Researcher: The target is a bacterial NADP oxidoreductase: MTARWLSTSQNPVASDLSGLVAPHGSSGAQEIAKGLPAGAPIVKAFNTIFGHVLAKGGHLDAFIAADDAKAKARVSTFLENLGLRPFDVGGLHMAQTLEALGLMMIGLARNGAGTWDFAMNVDLG

The starting minibinder is: MSEYIHGGVRVIYPDDNRAAVITPDGLVVEIQLLLSDDPELYDRQARTFLEAVEELAEFFAEEERN

Folding the sequences together gives this model.
């Protein structure tokens, strides 16, 4: 497995999913729905952490969106086992909001922060 | 679309920056990491993403064994 992601344009997901990177609206969500049982509980996670920041480790917050409370709890346990601090942001409709937060973080990296080496954590004071 | 099965857990890569991990009891977790556009970070980001997906699949596979 380890070489597969590195051997096809350095991103075999793109190569394997050529029809999925075609311009669909929310194309990732539509393609996931096609390959999955109808009505399956869905959890969105991890989308506000840069991969190289995750690799460094540390105390990182992760955000979870889902409609099914048991599903959120199962994923929260996994995130805690990775050493992350999970936060529930509400129902699955919040997945779009988490994606927008990811775009804001990219904008920060390119502009105001001037670095890709950062994370968005909740300061509970 | 790449797909494999680990311990009864199905892993699907629907596009170039996300994965779906699907348990036998029908839970779907969509995992997506942010990717910088810095080419020097690409390999580390890709490897970390794959490792996170594999860790999640093993976590659920362990649930199934119990």
């Amino acid at each position: 497995m380890t070489a597969r992601w590195l051997s096809t344009s350095q991103n075999p997901v793109a190569s394997d999913l050529s029809g999925l990177v075609a311009p669909h609206g929310s194309s990732g969500a539509q393609e996931i729905a096609k390959g999955l049982p109808a009505g399956a509980p869905i959890v969105k996670a991890f989308n506000t952490i840069f991969g190289h920041v995750l690799a460094k480790g540390g105390h990182l917050d992760a955000f979870i969106a889902a409609d099914d409370a048991k599903a959120k709890a199962r994923v929260s346990t996994f995130l805690e086992n990775l050493g992350l601090r999970p936060f529930d942001v509400g129902g699955l409709h919040m997945a779009q909001t988490l994606e927008a937060l990811g775009l804001m973080m990219i904008g920060l990296a390119r502009n105001g922060a001037g670095t890709w080496d950062f994370a968005m954590n909740v300061d509970l004071g | 679309m790449s797909e494999y099965i680990h311990g009864g857990v199905r892993v699907i890569y629907p596009d170039d920056n996300r994965a779906a991990v699907i348990t036998p009891d029908g839970l779907v977790v969509e995992i997506q990491l942010l990717l910088s556009d810095d080419p020097e970070l690409y390999d580390r980001q890709a490897r970390t993403f794959l490792e996170a997906v594999e860790e999640l699949a093993e976590f659920f596979a362990e649930e199934e064994r119990n």

Modeller: All structures and binding effects here come from computation, not measurement.

Researcher: What does I31Q/L35F/Y42R do to the binder?

Modeller: It ranks about the same, so the start remains the running best. Q31 keeps isoleucine's contact with target F46, position 35 still only grazes the target, and R42 loses the tyrosine's contact with target N11.

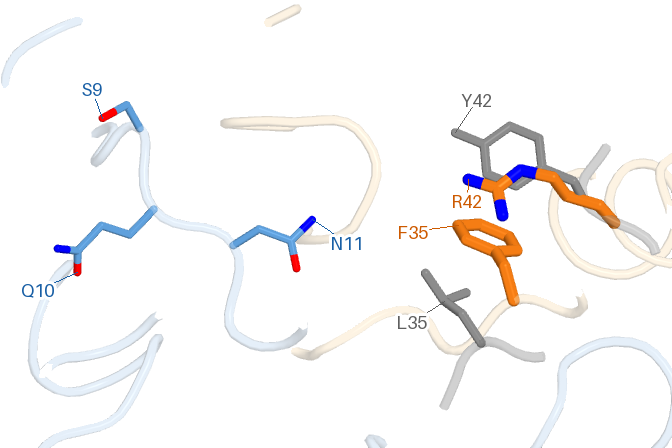
Y42R and L35F with target S9, Q10 and N11; old side chains are gray, new ones orange and target residues blue. The close-ups each come from a single predicted structure, whose polar contacts are dashed; a bond that most other predictions lack is treated as absent in the text.

Researcher: And I22Y/Y42F/L56E?

Modeller: That ranks far lower. The bulkier Y22 only brushes target L36, F42 leaves target N11, and E56 sets a charge against target F78. Poorer hydrophobic packing is a plausible cause.

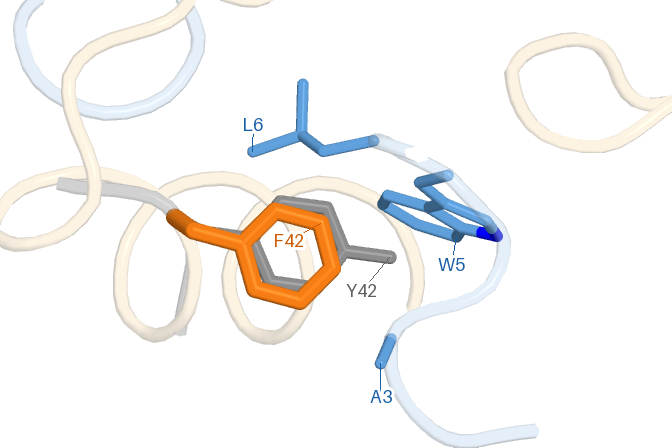
Y42F with target A3, W5 and L6, the old binder overlaid on the new pose.

Researcher: What about Y42A/F59I?

Modeller: It is expected to reduce affinity sharply. A42 loses target N11, while I59 keeps target F78 but no longer reaches T77. Losing N11 is tolerated in the first step, so I suspect the smaller side chain at 59.

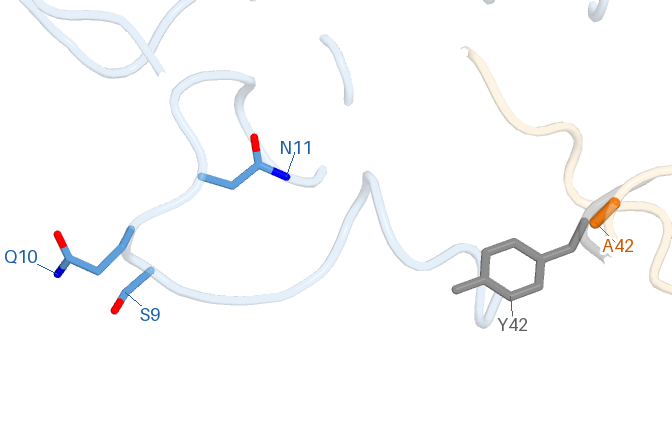
Y42A with target S9, Q10 and N11.

Researcher: How does I12Q/L27K/F60Y fare?

Modeller: It ranks worse. K27 trades packing against target R74 for a salt bridge to target D68. Y60 still meets R74, and position 12 stays off the interface. Lysine may suit the arginine's neighborhood less than leucine does.

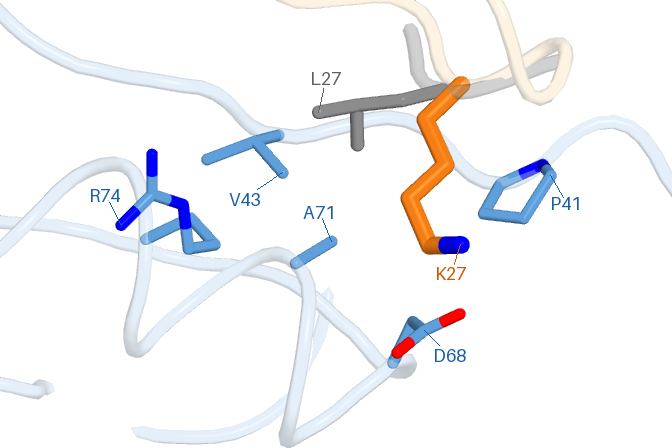
L27K with target P41, D68, A71 and R74.

Researcher: What happens with D16F/L34T/F59W?

Modeller: The predicted effect is negative. Binder L34 nestles against target N47 through F50, G102 and M105. The smaller, polar threonine gives up most of that packing, though it hydrogen-bonds to the N47 backbone. That may outweigh W59 reaching target N81, while F16 remains peripheral.

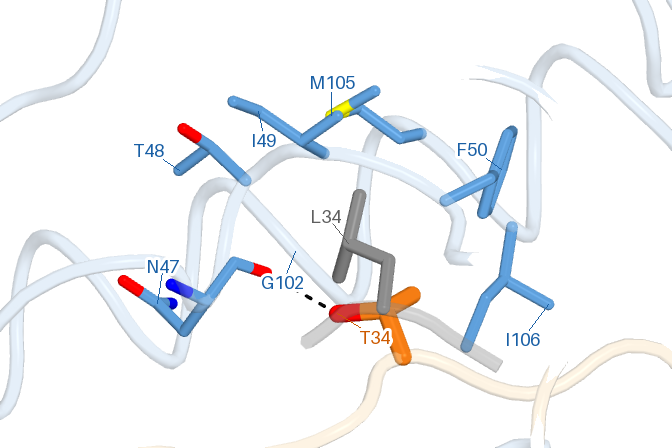
L34T with target N47 through F50, G102, M105 and I106.

Researcher: And Y4M/F49Y?

Modeller: It ranks lower. Position 4 has no stable contact either way, but Y49 loses the phenylalanine's packing against target W5 as the binder shifts. The added hydroxyl may be unwelcome there.

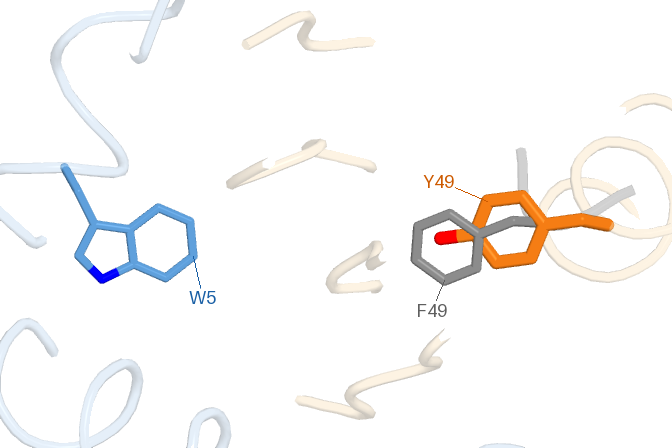
F49Y with target W5.

Researcher: What comes of L27F/L33K/Q45M?

Modeller: It is predicted to impair binding greatly. F27 adds contacts with target V43 and V75, but K33 abandons target F46, G51 and L54, and M45 loses the hydrogen bond to target H52. Backbone bonds to target N47 and I49 also disappear. A charge replacing the packed L33 is a likely contributor.

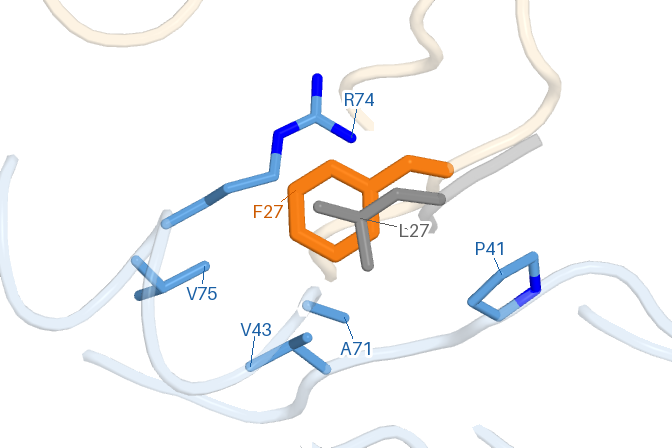
L27F with target P41, V43, A71, R74 and V75.

Researcher: How about M1V/Y13I/D15I?

Modeller: The rank is essentially unchanged, so we keep the start. Binder positions 1 and 15 make no lasting contact before or after. I13 loses target W5, suggesting the tyrosine's contact is dispensable.

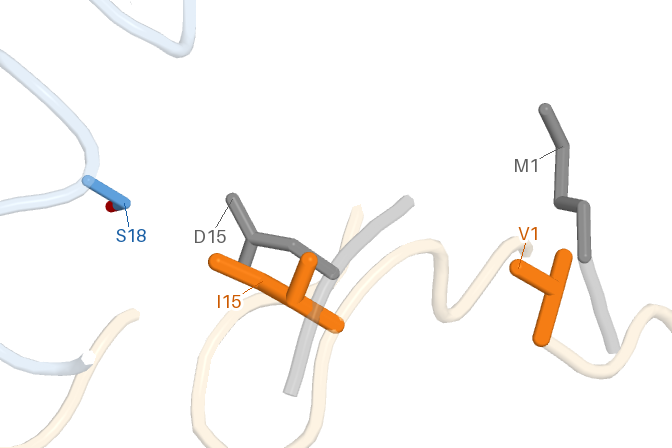
D15I and M1V with target S18, the old binder overlaid on the new pose.

Researcher: What does P14L/E30D do?

Modeller: It is expected to enhance affinity and becomes the running best. L14 rests against target I32, as proline does. D30 keeps the salt bridge to target K44 and the backbone bonds to V43 and A45, while adding packing against target A29 and I32 and a hydrogen bond to the A29 backbone. The shorter acid seems to fit more snugly, although neither swap is tested alone.

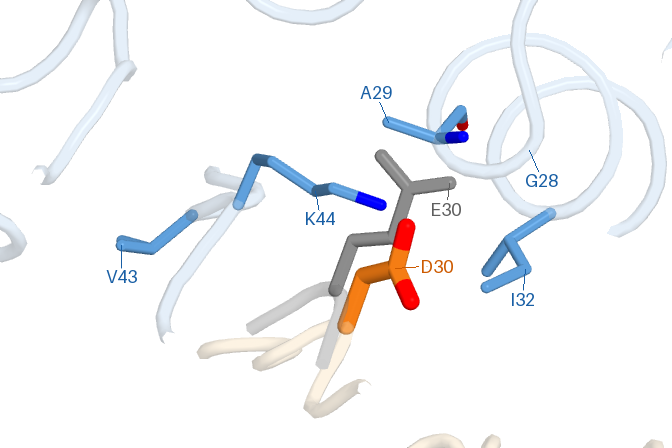
E30D with target A29, I32, V43 and K44.

Researcher: From there, what about L27W/Q32R/L35V?

Modeller: That step ranks worse. W27 and V35 reach nothing new. R32 gains a salt bridge to target E99 but loses hydrogen bonds to target K44 and A45, and binder R18 loses its own bridge to E99. A positive charge beside K44 may cost more than it gains.

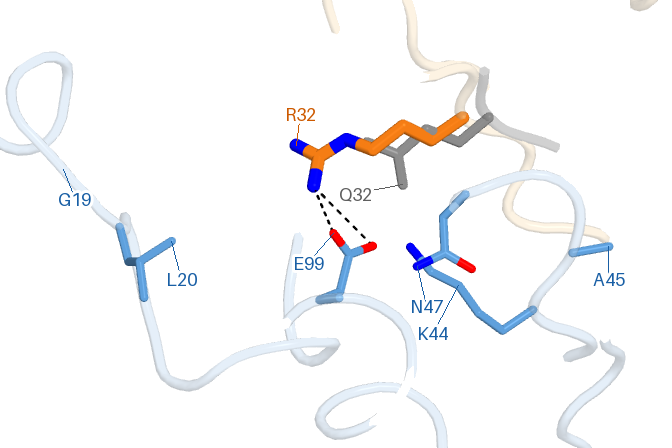
Q32R with target K44, A45, N47 and E99.

Researcher: And L34S/F59I?

Modeller: The predicted effect is strongly negative. Of leucine's contacts, S34 retains only packing against target F50 and a backbone bond to I49. I59 again loses target T77. Both swaps shrink hydrophobic contacts, which probably explains the drop.

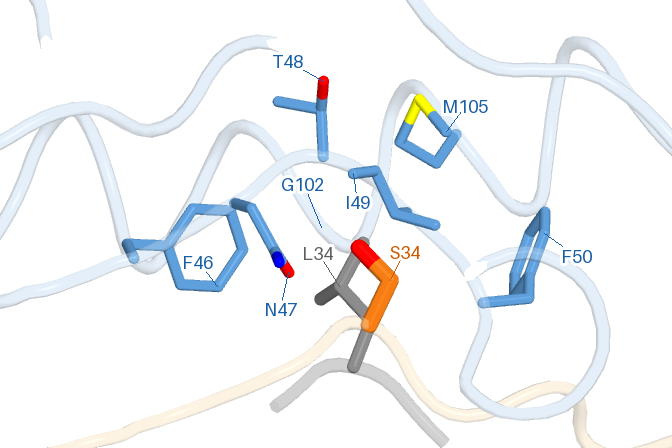
L34S with target F46 through F50, G102 and M105.

Researcher: Where does Y13F/L35F/F59G land?

Modeller: It ranks much lower. Contacts at 13 and 35 are unchanged, whereas glycine removes the ring lying against target T77 and F78. Glycine also tends to destabilize helices, making F59G the likeliest cause.

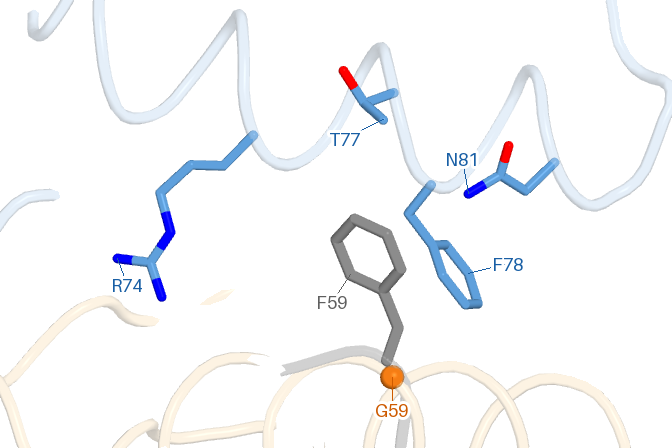
F59G with target R74, T77, F78 and N81.

Researcher: What about R18A/L34P/L35Q?

Modeller: The predicted effect is neutral, and the swaps are not kept. A18 loses target G28 and E99, and Q35 only skims the surface. P34 loses the backbone bonds to target I49 and G51 but still covers N47 through F50. Compared with serine and threonine, this suggests nonpolar packing matters more here than those bonds.

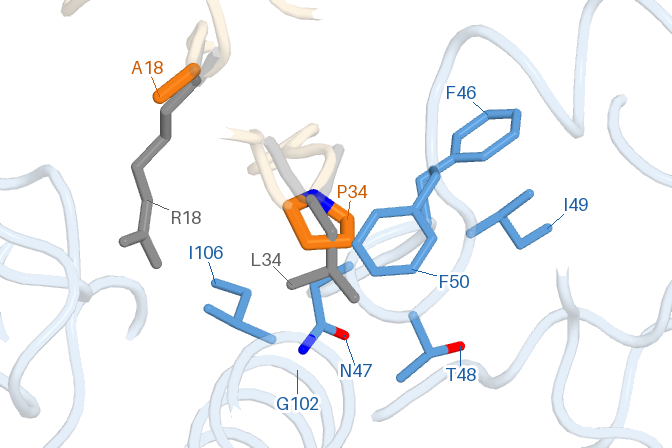
L34P and R18A with target F46 through F50, G102 and I106.

Researcher: How does T23W/D30Q/I31W do?

Modeller: It ranks far worse. W23 gains packing against target R74, V75 and F78, and W31 keeps target F46. However, neutral Q30 loses the salt bridge to target K44 and the contacts with A29 and I32. That loss may be responsible, or the bulky tryptophans may displace the binder.

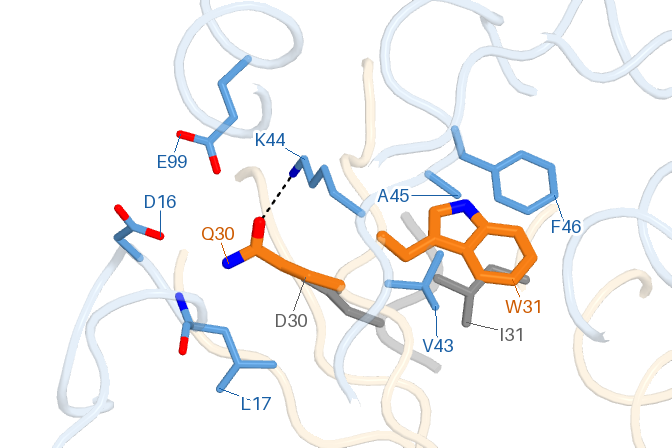
D30Q and I31W with target V43 through F46 and E99.

Researcher: And Q45E/E51R/A52L?

Modeller: It is predicted to improve binding and becomes the running best. Where alanine hardly reaches target F78, L52 packs against both F46 and F78. E45 stays against target G51 and H52, now hydrogen-bonding to the H52 backbone, and position 51 of the binder stays off the interface. Filling the space by those aromatic rings plausibly helps, but no swap is isolated.

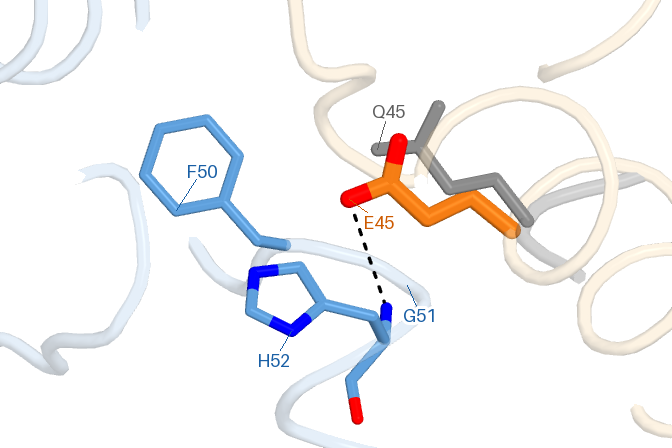
Q45E with target F50, G51 and H52.

Researcher: What does L34P/L35Q/E55R give?

Modeller: It ranks about level, leaving the running best in place. P34 again keeps its packing along target N47 through F50 without the backbone bonds, and Q35 remains marginal. R55 holds target F78 and adds L82, with no net gain for the set.

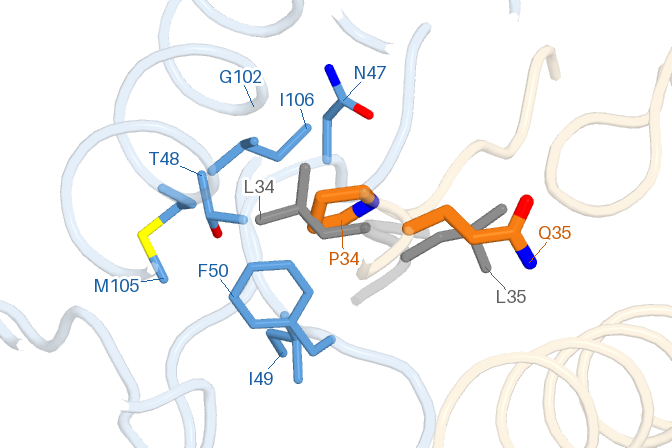
L34P and L35Q with target N47 through F50, G102, M105 and I106.

Researcher: Which design is best overall?

Modeller: The one carrying P14L/E30D/Q45E/E51R/A52L, which ranks far higher than the start and has a confidently predicted interface: MSEYIHGGVRVIYLDDNRAAVITPDGLVVDIQLLLSDDPELYDREARTFLRLVEELAEFFAEEERN

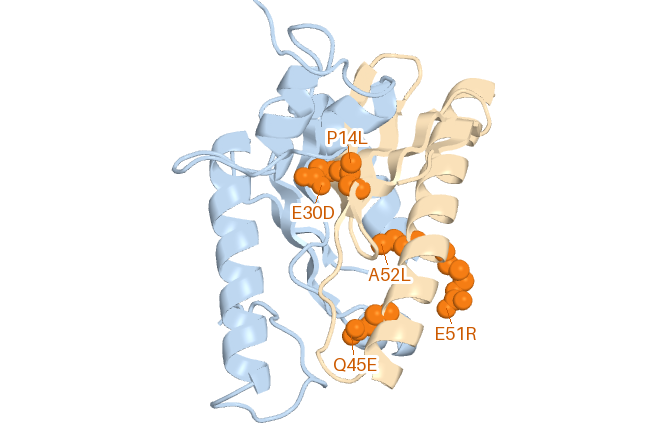
The final complex, with the target pale blue, the binder pale orange and side chains that differ from the start as orange spheres.

Researcher: What does this target want from a binder?

Modeller: The predictions favor a binder strand whose V28, D30 and Q32 pair with the target backbone at P41, V43, A45 and N47. Beside target K44, they favor a short acid at 30 and a neutral hydrogen-bonding side chain at 32.

Around that strand, they favor hydrophobic binder residues: L27 against target P41, A71 and R74, L33 and L52 against target F46, a nonpolar residue at 34 on the target loop from N47 to F50, and L52, L56 and aromatic F59 around target F78. Binder acids D25 and E63 pair with target R74, and D37 with target R110.

They disfavor charges at binder positions 27, 33 and 56, arginine at 32, small polar residues at 34 and smaller side chains at 59. Because the swaps come in groups, each of these preferences is an inference.